Interviewer: A proline sits in a loop of this site, with a lysine two residues along. The target is a bacterial ubiquinone/menaquinone biosynthesis methyltransferase, and the binder is a nanobody, numbered sequentially along its chain.

Target: MRQPFHDIALQYDFLNDLLSFGIHRFWKRRLVAMLLKSRPQPRLVLDIATGTGDLAALFSKKVQTTSIIPLDPCSPMMDKGKLRFPHLKNWTVGRAEALPLKSKSVSIASCAFGIRNFSARKLAFQEIARVLEPGGLFGILEIHPIPAKLRYSPFRLFWNSIVPGIGMLFKQRAAYEYLRDTGAGFISSEDMVKELAYAFKLKTHKKLLAGGLVSLMVFERINEPENNDE

Starting nanobody: QVQLVESGGGLVQPGGSLRLSCVDSRSISSDDVLNWYRQAPGKERELVAALVEGGRTLYADSVKGRFTISRDNAKNTVYLQMRDLKPEDTAVYYCNLRDDRGNPVAPWGQGTQVTVSS

This is the structural model for those sequences.
């Protein structure tokens, strides 16, 4: 029998809090605020890789008639989120690579710290582009490789040494090393802009922590030329 | 009141085939997104297949090449053709319809049991 929680899921918020000293919550609020400033009356918000539902909950505090769909491929983190945010409905099991939503139906799509875990990132971007309406927004908050200018700084020692050490202290070193390594092996925010450029226009690119270890990006779905979509 | 009824499940040997049906008591809009989910005992409900607009189909990796989702609008029916069934496909299967706001058109039905055992 599979447990509703996994050790990685239970420790995920704690690790994020420790690494960012709780500041990821501020970044999430900032992302939601920027998205709603650009689209103040969205019909439908899709929170991709919702985890515990933090972004969905932030949207719910600022909108009244908007449909909000927290979507994640795996339930343990969503089960924690359902307990924290019982007012959120429409929790949906699904993958970004295969969104069970109608084309051009989503006003705002968001993803915080989830893109690095997509199994087929370019296919996921195609699906996100498909479900977003023209002029719809895609908001991203994500961890990237350590910038080259930090290679020989004290921060590199912190990132490569202390994060696994914290995992050893909590007897979950492999989980913490996985999280560190998925960030280190991921594409840069500049390369992500390139991957999205076929269907999106970059609206905002903020380099947060350490000159770009974390980025906040907002994209607008390009209006397609009138074509037969069948 | 809209109601989804799943049927077609049963006991089958490994390598066998089944076709599941999901009937909508009203009508299935051409704009609705059609989904099949499954839930094995003690496990989470997972998406198996989706049929979105334009005839586009999406499948979980574990069933690609073996399962086919389709619909017959004249009969208000969604199908899941399952071939080369394996013991790990044993689960209760549910259909789900979503409108253009992402809301379920109807509550979950009772589902239909598929059991694959030698």
């Amino acid at each position: 029998m599979r447990q509703p929680f996994h050790d990685i899921a239970l420790q995920y918020d704690f690790l994020n809090d420790l690494l960012s000293f709780g500041i990821h919550r501020f970044w999430k609020r900032r992302l939601v605020a920027m998205l709603l400033k650009s689209r103040p009356q969205p019909r439908l918000v899709l929170d991709i890789a919702t985890g515990t539902g933090d972004l969905a909950a932030l949207f719910s505090k600022k909108v009244q008639t908007t449909s909000i769909i927290p979507l994640d491929p795996c339930s343990p983190m969503m089960d924690k989120g359902k307990l924290r945010f019982p007012h959120l409905k429409n929790w949906t099991v699904g993958r970004a690579e295969a969104l069970p939503l109608k084309s051009k139906s989503v006003s705002i799509a968001s993803c915080a710290f989830g893109i690095r875990n997509f199994s087929a990132r370019k296919l996921a971007f195609q699906e996100i582009a498909r479900v977003l309406e023209p002029g719809g927004l895609f908001g991203i908050l994500e961890i990237h490789p350590i910038p080259a200018k930090l290679r020989y700084s004290p921060f590199r020692l912190f990132w490569n040494s202390i994060v696994p050490g914290i995992g050893m202290l909590f007897k979950q070193r492999a989980a913490y090393e996985y999280l560190r390594d998925t960030g280190a092996g991921f594409i840069s925010s500049e390369d992500m802009v390139k991957e999205l450029a076929y269907a999106f226009k970059l609206k905002t690119h903020k380099k947060l922590l350490a000159g770009g270890l974390v980025s906040l990006m907002v994209f607008e779905r390009i209006n397609e030329p009138e074509n037969n979509d069948e | 009141q809209v109601q989804l009824v799943e049927s077609g499940g049963g006991l089958v040997q490994p390598g066998g085939s089944l076709r599941l049906s999901c009937v909508d008591s009203r009508s299935i809009s051409s704009d609705d997104v059609l989904n099949w989910y499954r839930q094995a005992p003690g496990k989470e409900r997972e998406l198996v297949a989706a049929l979105v607009e334009g005839g586009r189909t999406l499948y979980a990796d574990s069933v690609k090449g073996r399962f086919t989702i389709s619909r017959d609008n004249a009969k208000n029916t969604v199908y899941l053709q399952m071939r080369d069934l394996k013991p790990e496909d044993t689960a209760v299967y549910y259909c789900n319809l979503r409108d253009d706001r992402g809301n379920p058109v109807a509550p979950w039905g009772q589902g239909t049991q598929v059991t694959v055992s030698s």

What kind of evidence do we have?

Designer: Every structure and outcome is a computed prediction, untested by experiment.

Interviewer: How's binding affected by Asp100Ser, in the binder's CDR3 loop?

Designer: Very negatively, the prediction says. Asp100 forms a salt bridge with target Arg43, and with serine there is no reliable bound arrangement. Losing the negative charge beside that arginine is a plausible cause.

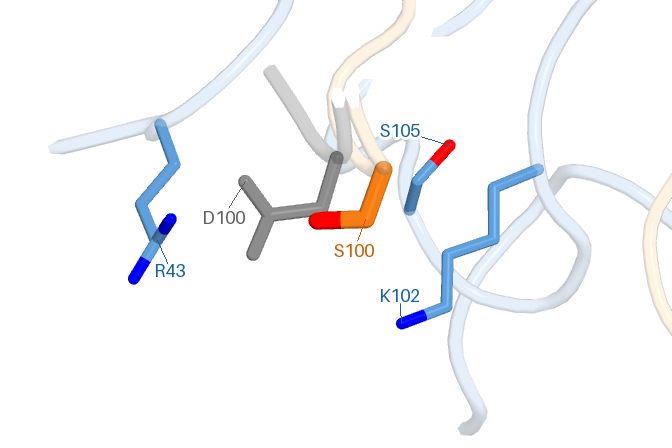
Asp100Ser overlaid on the parent's pose near target Arg43 and Lys102, with the old side chain gray, the new one orange and target residues blue. Each close-up shows one of several predicted models, with close polar atoms joined by dashes; the text goes by what most predictions agree on, which may be fewer bonds.

Interviewer: How would Glu53Thr, in CDR2, change engagement with the target?

Designer: It is expected to weaken engagement greatly. Glu53 rests against target Ser103 and hydrogen bonds to it, whereas this design cannot be placed with confidence. Threonine may be too short to reach.

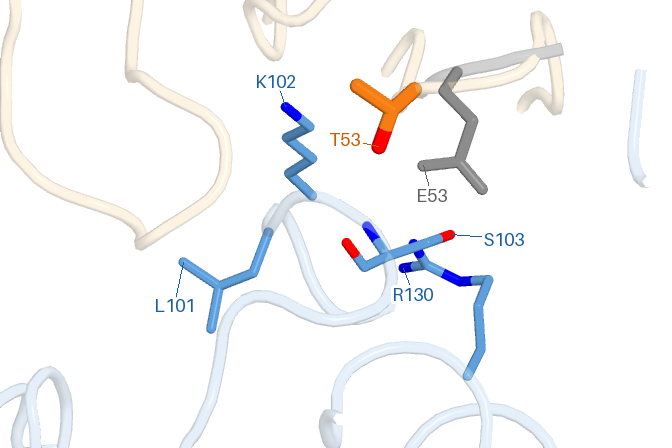
Glu53Thr overlaid on the parent's pose, near target Lys102, Ser103 and Arg130.

Interviewer: Predict the outcome of Pro104Ser on complex formation.

Designer: Complex formation is predicted to be favoured, so this becomes the parent sequence. Both residues only graze target Asn90 from CDR3. Elsewhere, binder Asp100 gains a backbone hydrogen bond to target Arg43, while binder Val33 loses contact with target Pro100. These contacts don't clearly explain the gain; removing proline may let the loop settle better.

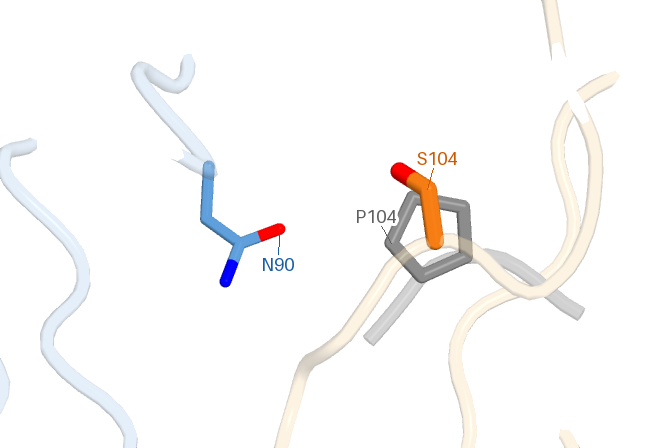
Pro104Ser beside target Asn90.

Interviewer: How's binding affected by Asn103Gln, next door?

Designer: Positively, in the prediction, and the substitution is kept. Asparagine hydrogen bonds to target Ser67 and Asn90; glutamine keeps the first bond and lies against Asn90 instead. Binder Val33, Tyr37 and Arg101 also gain packing against target Pro100, Val93 and Ser67, respectively. The longer amide may allow a closer overall fit.

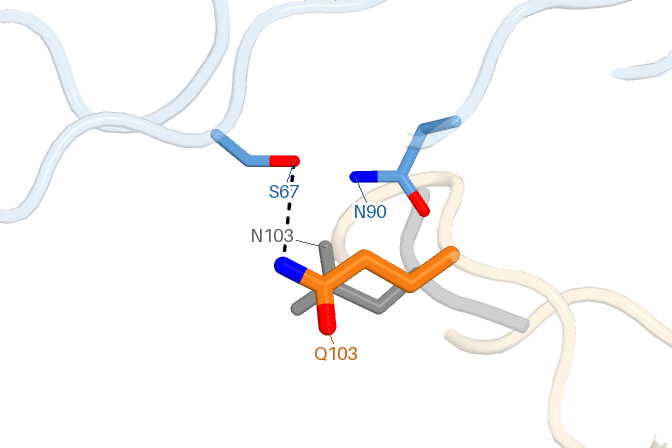
Asn103Gln with target Ser67 and Asn90.

Interviewer: How would Glu53Tyr + Arg98Tyr change engagement?

Designer: It sharply weakens predicted engagement. In the parent sequence, Glu53 hydrogen bonds to the side chain and backbone of target Ser103, and CDR3's Arg98 bonds to target Thr92. With two tyrosines, no dependable complex emerges. Bulky rings may suit these polar contacts poorly, but neither substitution can be blamed alone.

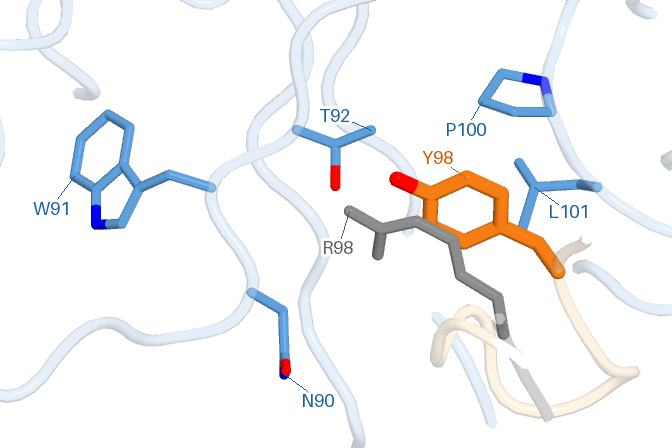
Arg98Tyr near target Asn90, Trp91 and Thr92.

Interviewer: What do you predict for complex formation with Leu58Phe?

Designer: It is predicted to be disfavoured, so the parent sequence stands. Leu58, in CDR2, sits against target Ala98. Phenylalanine trades that contact for Glu127 and Arg130 on a target helix, and those charged neighbours may be poor compensation for a nonpolar one.

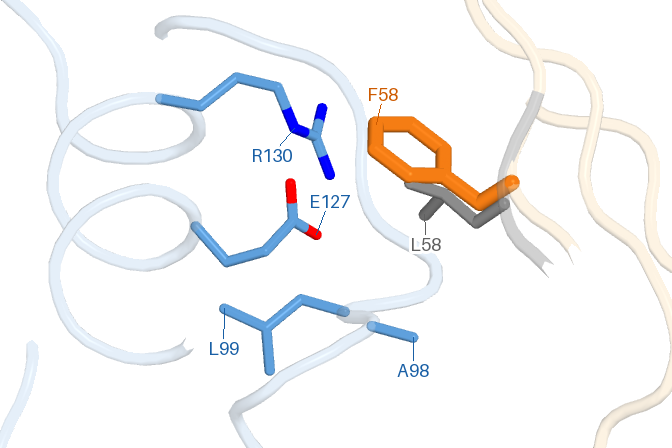
Leu58Phe among target Ala98, Glu127 and Arg130.

Interviewer: How's binding affected by Gln103Phe?

Designer: Predicted binding suffers badly. Gln103 hydrogen bonds to target Ser67 and touches Asn90, while the phenylalanine design has no trustworthy placement. Both asparagine and glutamine can make the Ser67 bond, which suggests this position needs a polar tip.

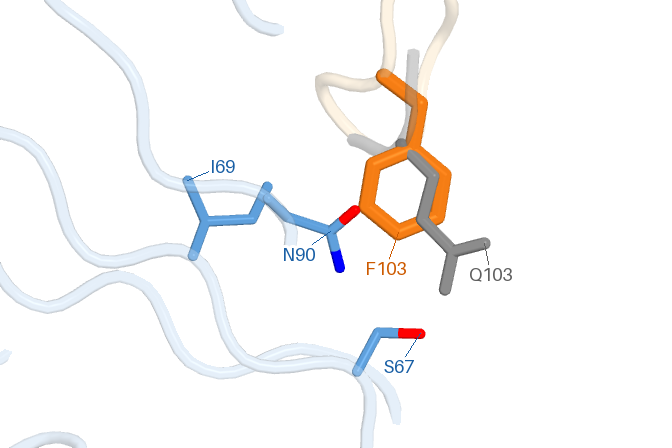
Gln103Phe near target Ser67, Ile69 and Asn90.

Interviewer: How would Asn35Ile + Leu58Phe change engagement?

Designer: It greatly strengthens modelled engagement, and both substitutions enter the parent sequence. In CDR1, Asn35 hardly reaches target Pro100, whereas isoleucine packs against its ring. Phe58 now keeps the contact with target Ala98 and adds Glu127. Binder Val52 gains contact with target Lys102, and binder Arg98 bonds to the backbone of target Trp91, though a few other contacts go.

Since Leu58Phe alone does worse on the same parent, Ile35 makes the difference, probably by giving the proline a hydrophobic partner. Whether it needs Phe58 alongside is unresolved.

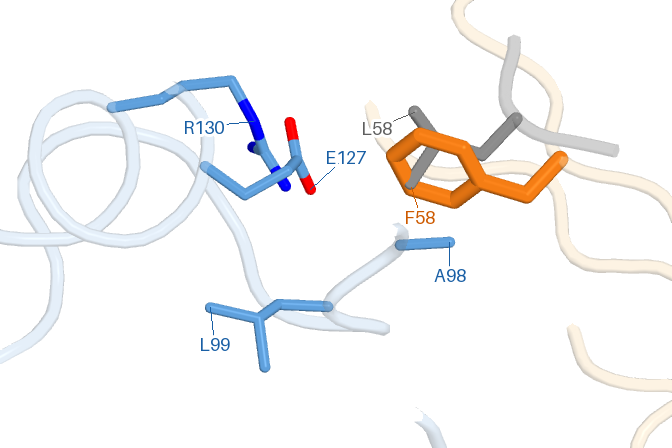
Leu58Phe in the paired design, with target Ala98, Leu99 and Glu127.

Interviewer: Predict the outcome of Phe58Thr + Asp100Glu on complex formation.

Designer: It is predicted to be strongly disfavoured. Thr58 still touches target Ala98 but loses Glu127, and Glu100 retains the salt bridge to target Arg43. Binder Gln103 loses packing against target Ser67, although new polar contacts appear elsewhere. The smaller residue at 58, the longer acid at 100, or both could be responsible.

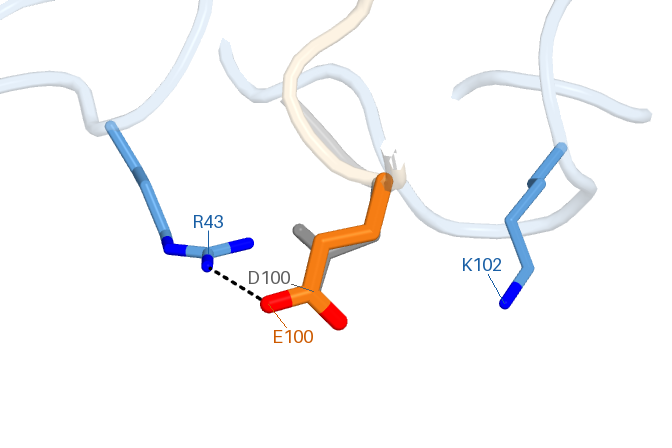
Asp100Glu with target Arg43 and Lys102.

Interviewer: How's binding affected by Arg101Ala?

Designer: Very negatively, as computed. CDR3's Arg101 lies close to the like charge of target Arg43, yet it packs against that residue and Ser67 and hydrogen bonds to the target's Thr65 backbone. Alanine keeps only the bond from its own backbone to Ser67. Binder Asp100 also switches its salt bridge from target Arg43 to Lys102. The long side chain's contacts seem to outweigh any repulsion.

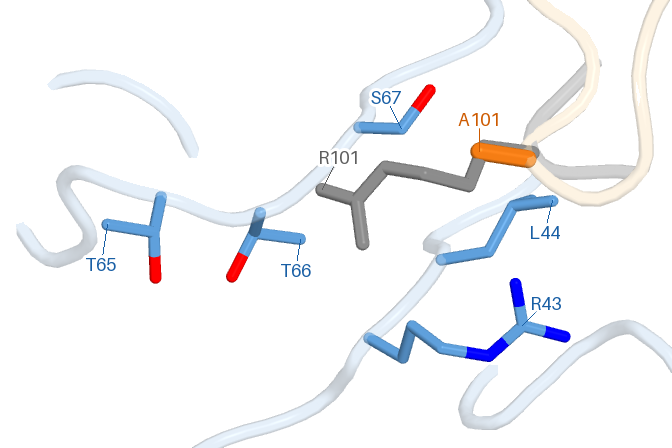
Arg101Ala near target Arg43, Thr65 and Ser67.

Interviewer: How would Val33Leu + Arg101Leu change engagement?

Designer: Engagement is expected to be much weaker. Val33, in CDR1, fits against target Pro100 and Leu101, and binder Arg101 makes the contacts just described. The double leucine design finds no convincing bound position. Leucine might crowd position 33, and at 101 it cannot replace arginine's side-chain hydrogen bond, but the effects can't be separated.

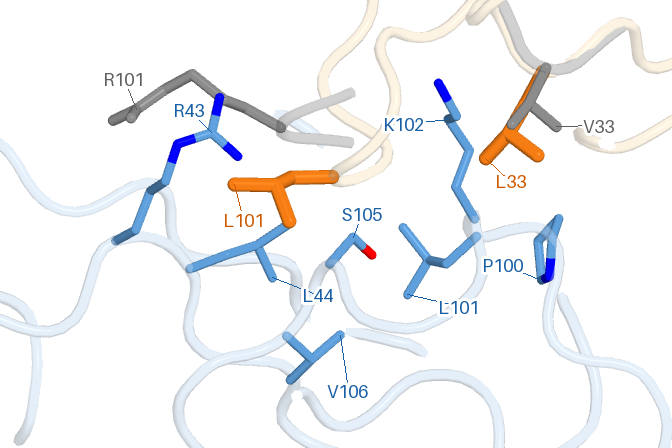
Val33Leu + Arg101Leu overlaid on the parent's pose, near target Arg43, Pro100 and Leu101.

Interviewer: What happens to complex formation with Phe58Leu + Asp100Ser?

Designer: It is predicted to be disfavoured. Leu58 keeps target Ala98 and exchanges Glu127 for Pro100. Ser100 replaces the salt bridge to target Arg43 with a hydrogen bond, and binder Val33 shifts from target Pro100 and Leu101 to Lys102. So serine can reach the arginine in this setting. The lost charge may still cost something, though the substitution at 58 clouds that reading.

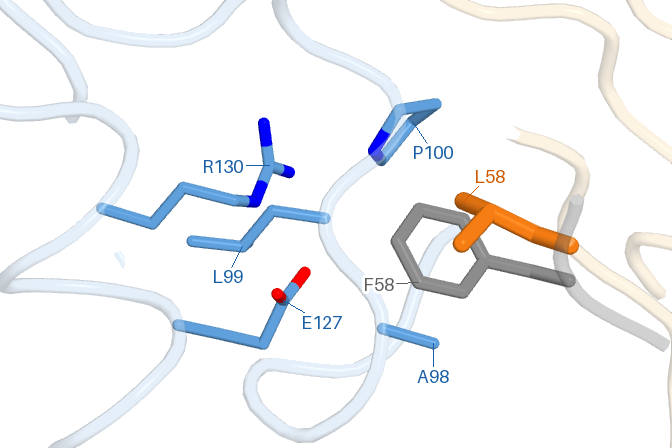
Phe58Leu with target Ala98, Pro100 and Glu127.

Interviewer: How's binding affected by Asp31Asn, in CDR1?

Designer: It isn't, really, according to the prediction, and the parent sequence keeps Asp31. The salt bridge to target Lys102 gives way to a backbone hydrogen bond, and binder Val33 loses contact with target Leu101. This charge pair apparently adds little.

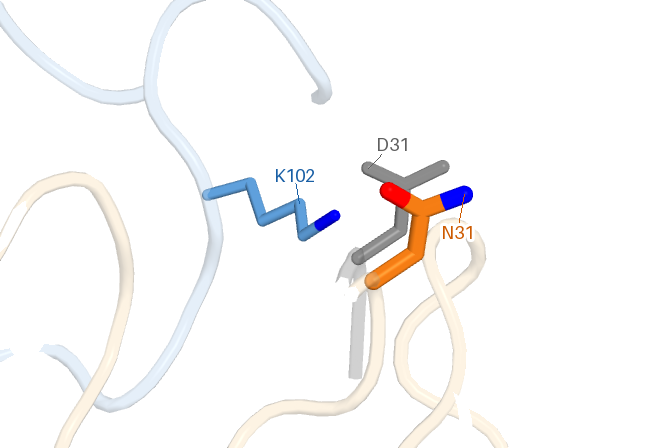
Asp31Asn beside target Lys102.

Interviewer: How would Arg98Asn change engagement?

Designer: It is predicted to weaken engagement severely. Arg98 hydrogen bonds to target Thr92 and the Trp91 backbone, and lies along Thr92. With asparagine, the binder's placement is uncertain. Although polar, it is probably too short to make those contacts.

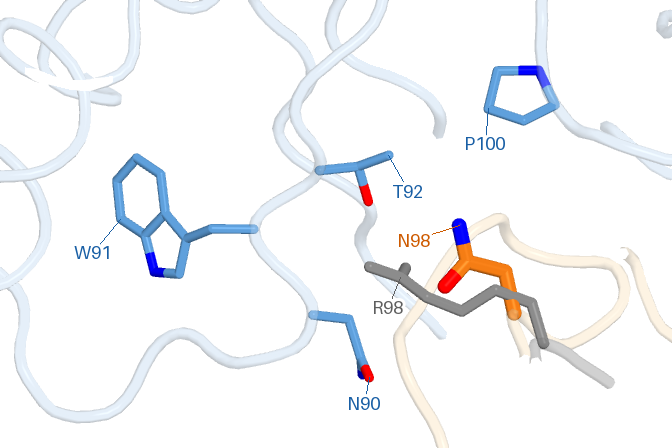
Arg98Asn overlaid on the parent's pose, near target Trp91 and Thr92.

Interviewer: Which design comes out best overall?

Designer: The one carrying Asn35Ile + Leu58Phe + Asn103Gln + Pro104Ser. It is predicted to bind far better than the starting nanobody, with a confidently modelled interface.

Its sequence is: QVQLVESGGGLVQPGGSLRLSCVDSRSISSDDVLIWYRQAPGKERELVAALVEGGRTFYADSVKGRFTISRDNAKNTVYLQMRDLKPEDTAVYYCNLRDDRGQSVAPWGQGTQVTVSS

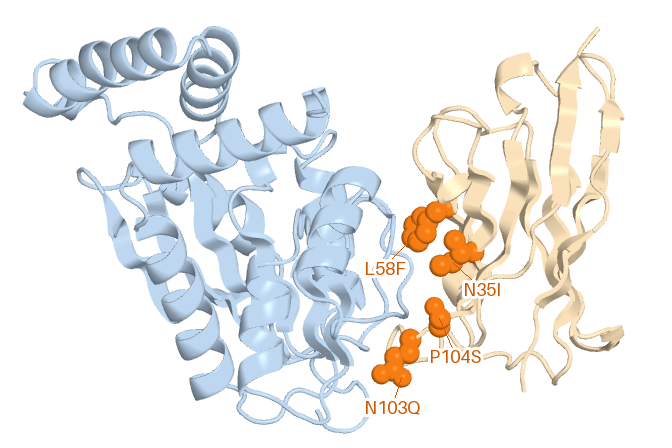
The final complex, with the target pale blue, the binder pale orange and side chains that differ from the start as orange spheres.

Interviewer: What does this target want from a binder?

Designer: The predictions favour hydrophobic cover for target Pro100, supplied by binder Ile35 together with Val33 and the framework's Leu47. Nearby, Phe58 fits in the company of Ile35 but is unfavourable without it.

Around that patch, they favour polar side chains with enough reach: Glu53 for target Ser103, Arg98 for target Trp91 and Thr92, and Gln103 for target Ser67. Binder Asp100 and Arg101 together engage target Arg43, and serine is preferred to proline at binder position 104. The charge at binder position 31 looks dispensable.

They argue against shortening binder residues 53, 98 or 101, removing the acid at 100, or putting phenylalanine at 103. A nearby like charge is not enough reason to remove a residue that also packs and hydrogen bonds.